# A minibinder against an alpha/beta fold hydrolase

The starting design was a helical minibinder of 93 residues, set against an alpha/beta fold hydrolase from Synechococcaceae.

Target: MNNAYLYLHGFASGPTSSKGVYLTEQMQALGLTLECLDFNIGGFESLTISRQVEQTLAAMGDQPATVIGSSLGGLTAAWAAERSRQVERLILLAPAFQFTHIMAQSLGTDALAAWEQTGSRPFFHYVEGRELNLDYSFWRDALSLDEQQLQRPLPTLIIHGRGDDVVPLDVSSTYAASRPWVELRSVTSDHSLSDQKQVIWELLQAFCDLVPAQP

Starting design: MKITEKELEKLFNELEKALEKGDFKKASKIFDILEKHIDKIIAFYKKKLKSKDELDRIFAAWVLAMLYAIFGDLDFENQGKYFSIFKKLLEKR

Structure prediction before any mutation:
């Protein structure tokens, strides 16, 4: 029975992200299919983290799954694993744990208050190359997701940059400190991990027991 | 050793076209080039925001907003900053 491999992109991104495309190519060389989900399906305006979790669960079908997620996609992957035992392994790339704290700090108090008051806020959407509005229900949903509930033990690999100025490494250190099933690998990089794609691939292969191609 | 200004503009134009056509193999190669040189590219376009050429400033603002969206995803301060500059420059045309 085949294992499903899923890639979950970050906020306001899409299935053609740099890391997703790279990993797809690497897995194809081993005869494996990586399904890069598109969380824009259903529209960006009504997006919630809970909707992303539902889309992830649906994409697994009936198969055991290995879920790879970047940033907000990493938080989404952790919730999918909490909700379904079909998720057998997690690989999290700079996961956005403590998400509401990080997002609140990045937006600032005035922007959050305005978002609640008007009900909608523009965010730059890199796939569309322009601002798209996001309903305040996204924030309300994010606040309802209590990360202390992420307690299901399963093999989990976190790869996180020591110079991450967007999601500090300490977020992953704190997550791993109380969860003995989590392996944290810090690397010299920023939030993008863009200079570490080969290292990500090597760590993923070892973690999933994938056999490199024979010469 | 160094990607020239003209080469960088060409790469971004090619990336935009590749994404519009769904040519993900080409987009991946362009992403690899951009990622390898990301710090230098950001520094270059931050300087171009001060260019006397209006089109240089417009393109630089858009590129910076795009780069922070692609690689800094939750860095809303920088994304908003550069996209706001881009919109203001377009409104003056």

The binder's second helix lay against target Thr16, Ser18, Ser194 and Lys197, and its third covered target Phe124 and Tyr126. From the following loop, binder Asp73 hydrogen-bonded to target Ser71 and His191. Binder Leu74 and Phe76 met a hydrophobic patch around target Phe11, while the fourth helix reached target Glu131.

All structures and binding effects described here were computed, and none was tested by experiment. Each variant was made from the best design so far, the working design, and compared with it.

## F83Y

The F83Y variant was predicted to bind the target far better. In the fourth helix, Phe83 had packed against target Phe124 and Glu131. Tyrosine kept these contacts and added target Arg130. Elsewhere, binder Trp62 gained a hydrogen bond to the backbone of target Gly129, and binder Ala65 met target Phe124. A ring with a polar tip plausibly suited this border between aromatic and charged residues. F83Y was carried forward.

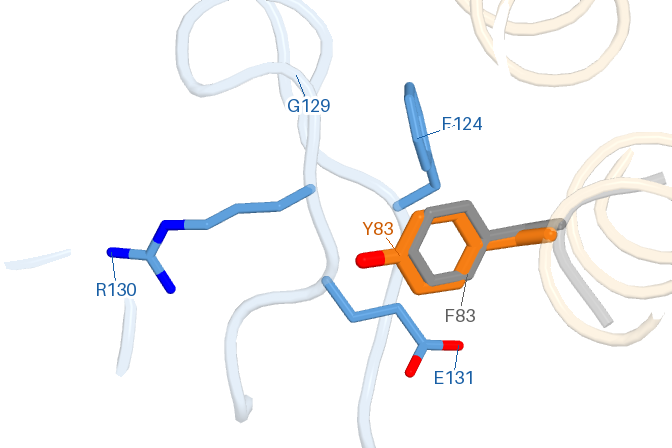
F83Y beside target Phe124, Arg130 and Glu131, with the old side chain gray, the new one orange and target residues blue. Only one of the repeated predictions is pictured each time, with dashes for its possible hydrogen bonds; only those that persist from model to model count as bonds in the text.

## F24Y

The modelled effect of F24Y on binding was unfavorable. Phe24, in the second helix, had rested on target Thr16, Val21 and Thr24, but tyrosine retained only Thr16. Binder Glu35 also lost its bonds to target Ser18 and Lys197. The added hydroxyl may have been hard to accommodate, disturbing the seating of the helix. Phe24 stayed.

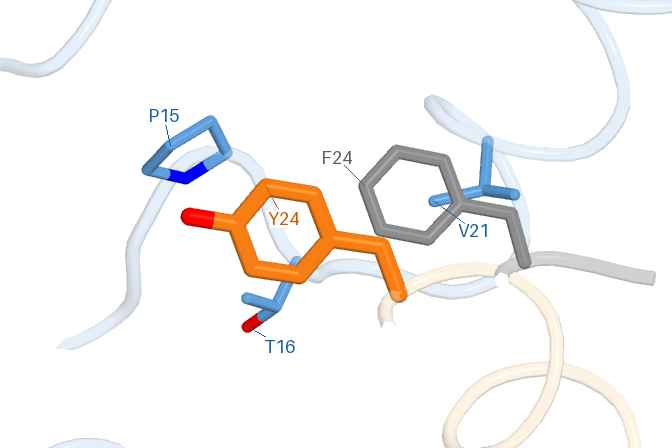
F24Y near target Pro15, Thr16 and Val21, with the old binder laid onto the new pose.

## E35Q

The E35Q variant was expected to lose affinity. From the second helix, Glu35 had formed a hydrogen bond with target Ser18 and a salt bridge with target Lys197. Glutamine made neither, merely packing against target Ser194 and Asp195. Since the side chains are similar in size, the missing charge was the likely cause. Glutamate was retained.

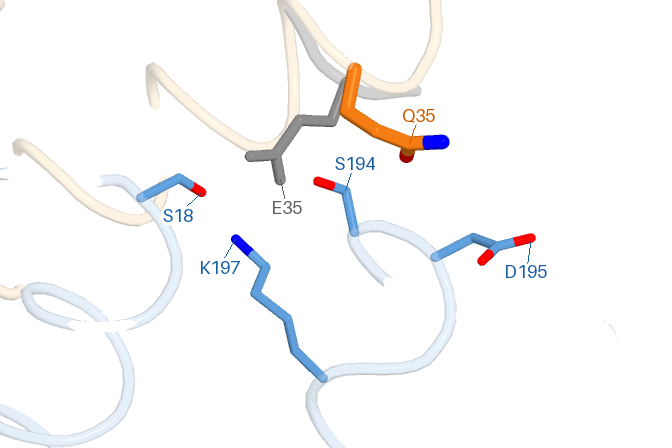
E35Q with target Ser18, Ser194, Asp195 and Lys197.

## E77M

In silico, the E77M variant's affinity declined sharply. Glu77, in the fourth helix, had made no consistent contact with the target, yet with methionine the complex could not be modelled reliably. The contacts did not explain the loss, and the mutation was dropped.

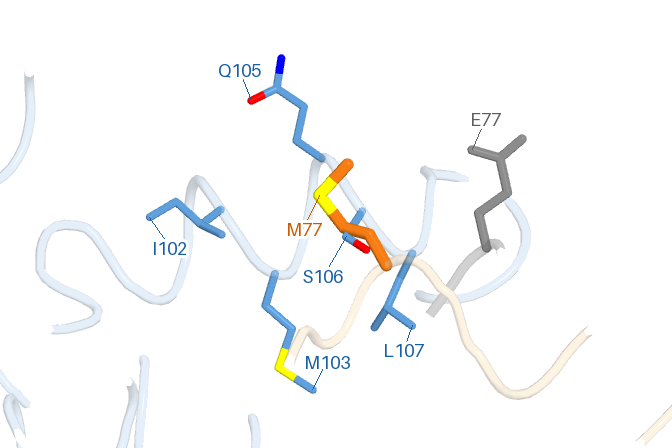
E77M near target Ile102, Met103, Gln105, Ser106 and Leu107, with the variant laid onto the earlier design's pose.

## F71L

With F71L, predicted affinity was raised substantially. Phe71, at the end of the third helix, had packed against target Ser192, whereas leucine formed a main-chain hydrogen bond with that residue's backbone. Binder Asp73 gained packing against target Phe11 and a hydrogen bond to its backbone, although binder Leu19 and Leu74 lost contact with target Thr16 and Val166, respectively. The smaller side chain probably let the main chain settle closer. F71L joined the working design.

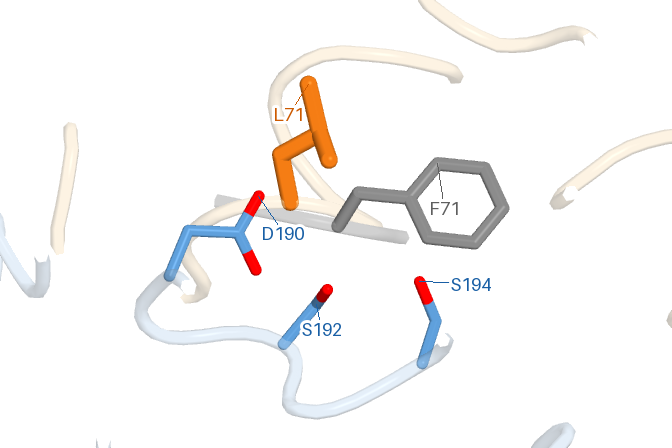
F71L beside target Asp190, Ser192 and Ser194.

## I70L, L71R and E77D

Together, I70L, L71R and E77D gave a binder computed to be on par with the working design. In the third helix, Leu70 packed against target Tyr126 as isoleucine had. Arg71 lost the backbone bond and only grazed target Asp190, His191 and Ser192. Asp77, like glutamate, brushed target Ser106. Gains and losses may have cancelled, and none of the mutations was kept.

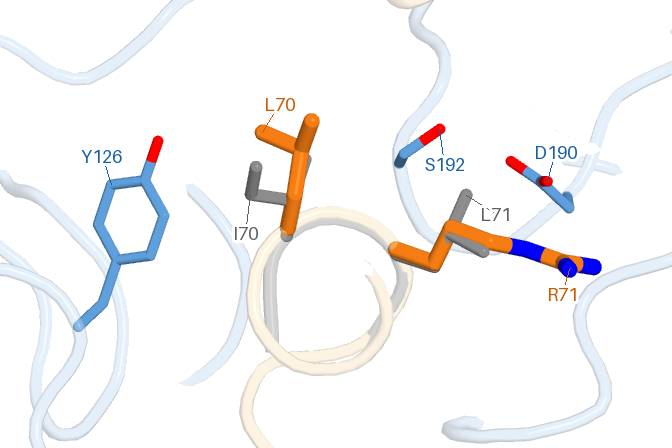
L71R and I70L with target Tyr126, Asp190 and Ser192.

## D32H, E35I and A69Y

The variant combining D32H, E35I and A69Y was predicted to bind far worse, and it had no dependable pose. Binder Asp32 and Glu35 had both formed salt bridges with target Lys197, and Ala69 had fitted against target Phe124 and Tyr126. Removing the acids or crowding the aromatic surface with tyrosine could each have been harmful, but their effects were not separated. The set was discarded.

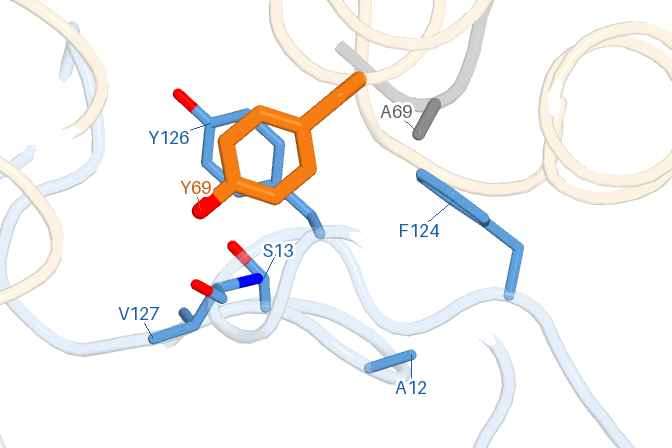
A69Y near target Phe124, Tyr126 and Val127, with the variant laid onto the earlier design's pose.

## D39S

The computed effect of D39S was strongly unfavorable. Neither aspartate nor serine at this second-helix position contacted the target consistently. Binder Phe24 lost target Thr16, binder Leu19 picked it up, and binder Ser28 gained a hydrogen bond to target Glu25. These small rearrangements did not account for so large a decline. Asp39 stayed.

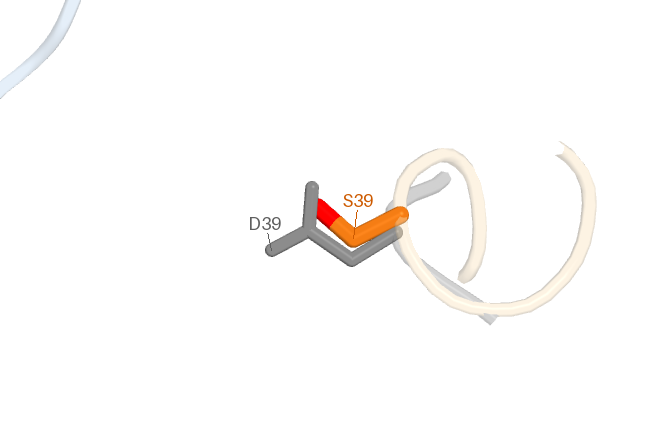
D39S, with no target residue close enough to be drawn.

## F31K, L71H and D73I

The variant carrying F31K, L71H and D73I was expected to lose much of its affinity, and no credible pose emerged. Phe31, in the second helix, had covered target Ser17, Ser18 and Val21, and Leu71 had made the backbone bond to target Ser192. Asp73 had hydrogen-bonded to target Phe11, Ser71 and His191, which an isoleucine side chain cannot do. Blame could not be assigned to any one mutation, and all were rejected.

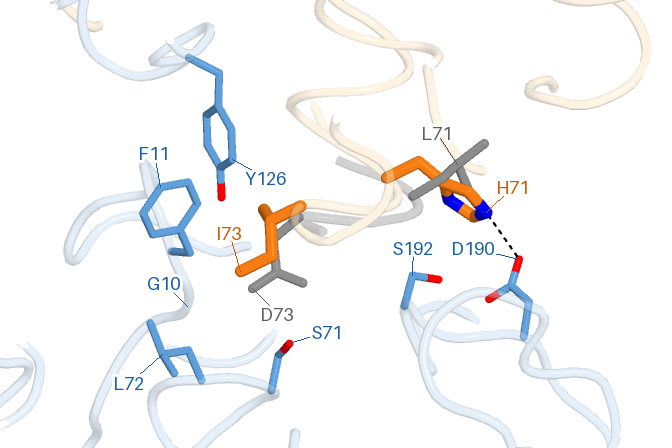
D73I and L71H with target Phe11, Ser71, Tyr126, Asp190 and Ser192.

## F24V, S28N and I70A

In silico, affinity improved with F24V, S28N and I70A together. Val24 kept target Val21 and Glu25 but gave up Thr16 and Thr24, and binder Leu19 regained target Thr16. In the second helix, Ser28 had only skimmed target Val21 and Tyr22. Asparagine packed against them, hydrogen-bonded to their backbones and bonded to target Glu25. Ala70 still met target Tyr126.

An amide can both donate and accept hydrogen bonds, so Asn28 was a plausible contributor, but it was never tested alone. All three mutations were carried forward.

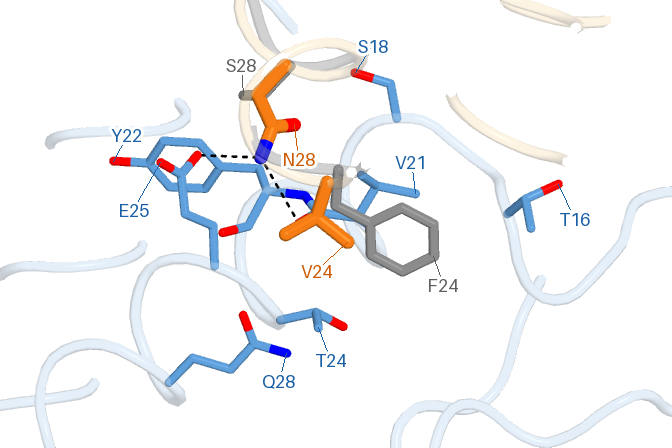
F24V and S28N with target Thr16, Val21, Tyr22, Thr24 and Glu25.

## D73V

With D73V, predicted affinity was greatly lowered, and the binder's placement became uncertain. The loop aspartate had packed against target Gly10 and Phe11 while hydrogen-bonding to the Phe11 backbone, Ser71 and His191. Valine offers these polar groups no partner. This single mutation suggested that losing Asp73 could also have sufficed to spoil the variant containing D73I. Aspartate was retained.

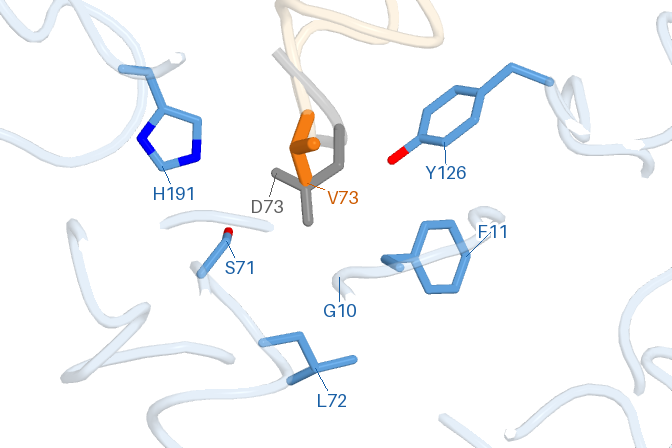
D73V among target Gly10, Phe11, Ser71 and His191.

## Q79D

Q79D gave what was computed to be a much poorer binder, without a trustworthy pose. Gln79, in the fourth helix, had made only glancing contact with target Phe124. A new negative charge near target Glu131 might have been repelled, but the contacts offered little explanation. The mutation was dropped.

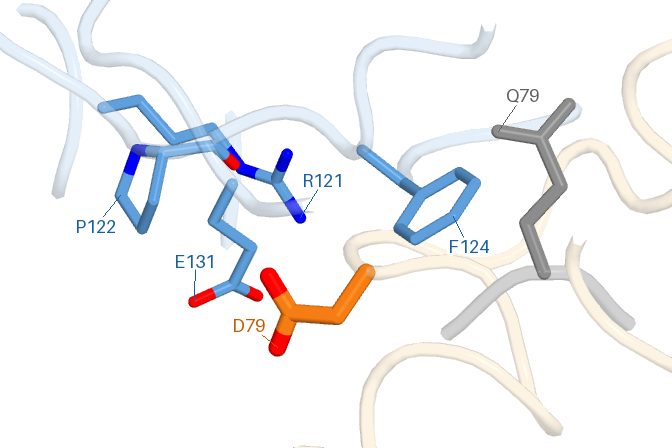
Q79D near target Arg121, Pro122, Phe124 and Glu131, with the variant laid onto the earlier design's pose.

## E77S

The E77S variant was predicted to bind far worse. Glutamate had brushed target Ser106, and serine lightly touched both Ser106 and Asp165. The pose shifted: binder Phe76 gained target Phe99 and Val166, but binder Trp62 lost its bond to target Gly129, and binder Glu35 left target Ser194. Methionine had also fared badly, whereas aspartate was tolerated alongside other mutations, so negative charge may have mattered here. Glu77 stayed.

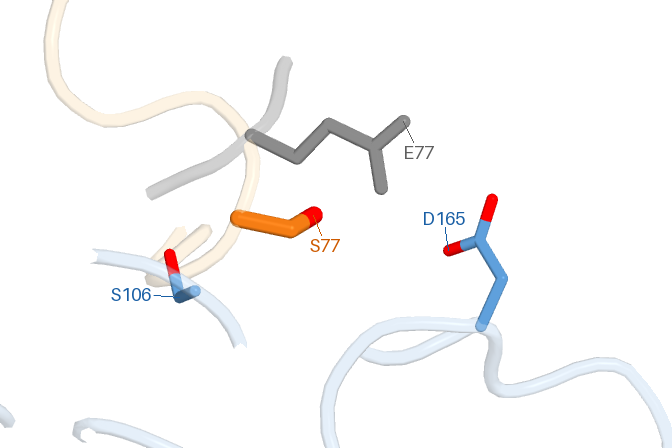
E77S with target Ser106 and Asp165, with the old binder laid onto the new pose.

## L19Y

The modelled effect of L19Y was markedly unfavorable. Leu19, in the first helix, had packed against target Thr16, while tyrosine found no lasting contact. Binder Val24 lost target Val21 and Glu25, and binder Lys25 also left target Glu25. The larger ring may have displaced this edge of the binder. Leucine was kept.

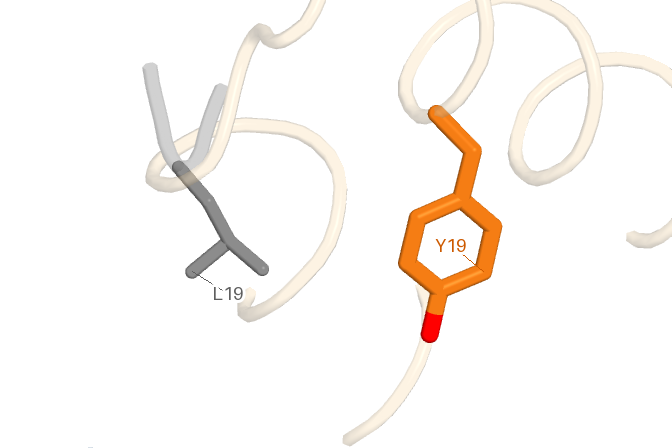
L19Y, with the old binder laid onto the new pose and no target residue close enough to be drawn.

## Y83R

The Y83R variant was expected to lose affinity heavily, and its pose could not be established. Tyr83 had packed against target Phe124, Arg130 and Glu131. Arginine might have paired with the glutamate, but it lacked an aromatic ring and brought positive charge near target Arg130. The ring shared by phenylalanine and tyrosine appeared important, and Tyr83 stayed.

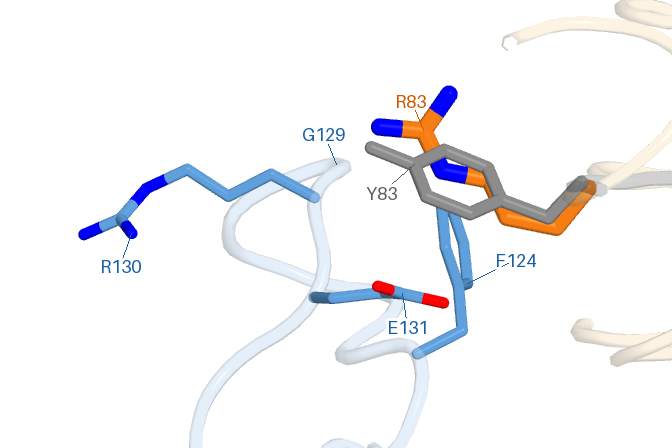
Y83R beside target Phe124, Gly129, Arg130 and Glu131.

## A70T

In silico, the A70T variant's affinity was on par with the working design. Threonine packed against target Tyr126, as alanine, leucine and isoleucine all had, suggesting that this contact was undemanding about side-chain shape. Ala70 was retained.

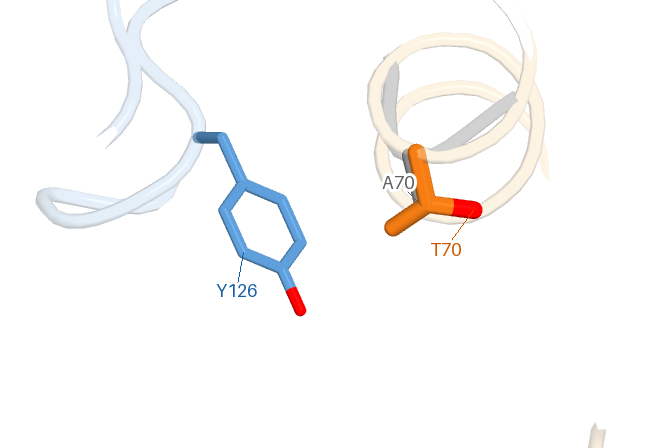
A70T beside target Tyr126.

## Q79L

With Q79L, predicted affinity was steeply lowered, and the model gave no convincing pose. Leucine might have been expected to suit target Phe124, which glutamine had only grazed. Because both an acidic and a hydrophobic replacement fared badly, charge repulsion could not be a general explanation, and the contacts supplied no other. Gln79 stayed.

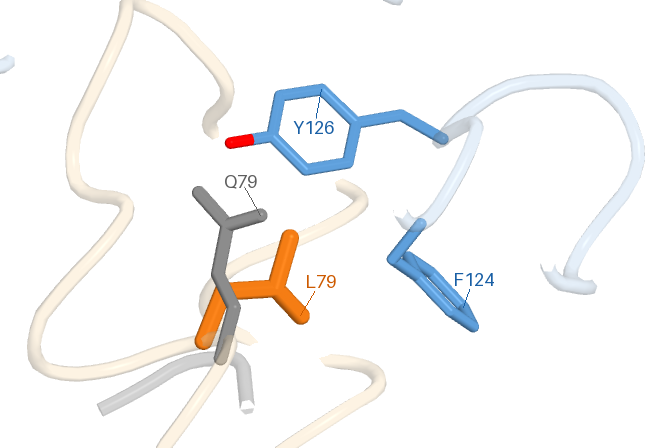
Q79L near target Phe124 and Tyr126.

## The final design

The best design overall carried F24V, S28N, I70A, F71L and F83Y. It was predicted to bind far better than the starting design, through a confidently modelled interface.

Final design: MKITEKELEKLFNELEKALEKGDVKKANKIFDILEKHIDKIIAFYKKKLKSKDELDRIFAAWVLAMLYAALGDLDFENQGKYYSIFKKLLEKR

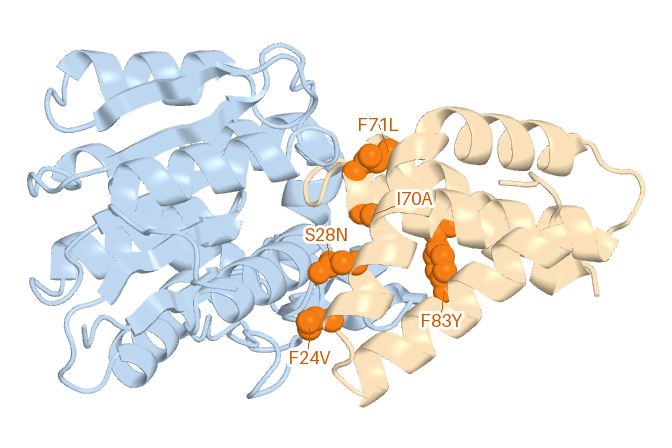
The whole final complex, with the target pale blue, the binder pale orange and side chains that differ from the start as orange spheres.

## What the target wants from a binder

The predictions favored acidic side chains at two anchors: binder Asp73 against target Ser71, His191 and the Phe11 backbone, and binder Glu35 against target Ser18 and Lys197. They preferred leucine to phenylalanine at binder position 71, beside target Ser192, and tyrosine at position 83, against target Phe124, Arg130 and Glu131. Binder Val24, Asn28 and Ala70 were favored as a group, with the amide bonding to the target helix around Val21, although position 70 appeared tolerant.

Hydrophobic packing completed the modelled interface. Binder Leu74 and Phe76 covered the patch around target Phe11, and binder Met66 and Ala69 lay on target Phe124 and Tyr126, though none of these was varied alone.

The predictions disfavored removing the charge at binder positions 35 or 73, placing tyrosine at 19 or 24, and placing arginine at 83. They also favored keeping binder Asp39, Gln79 and an acid at 77, where sparse contact with the target was no assurance that a residue could be freely replaced.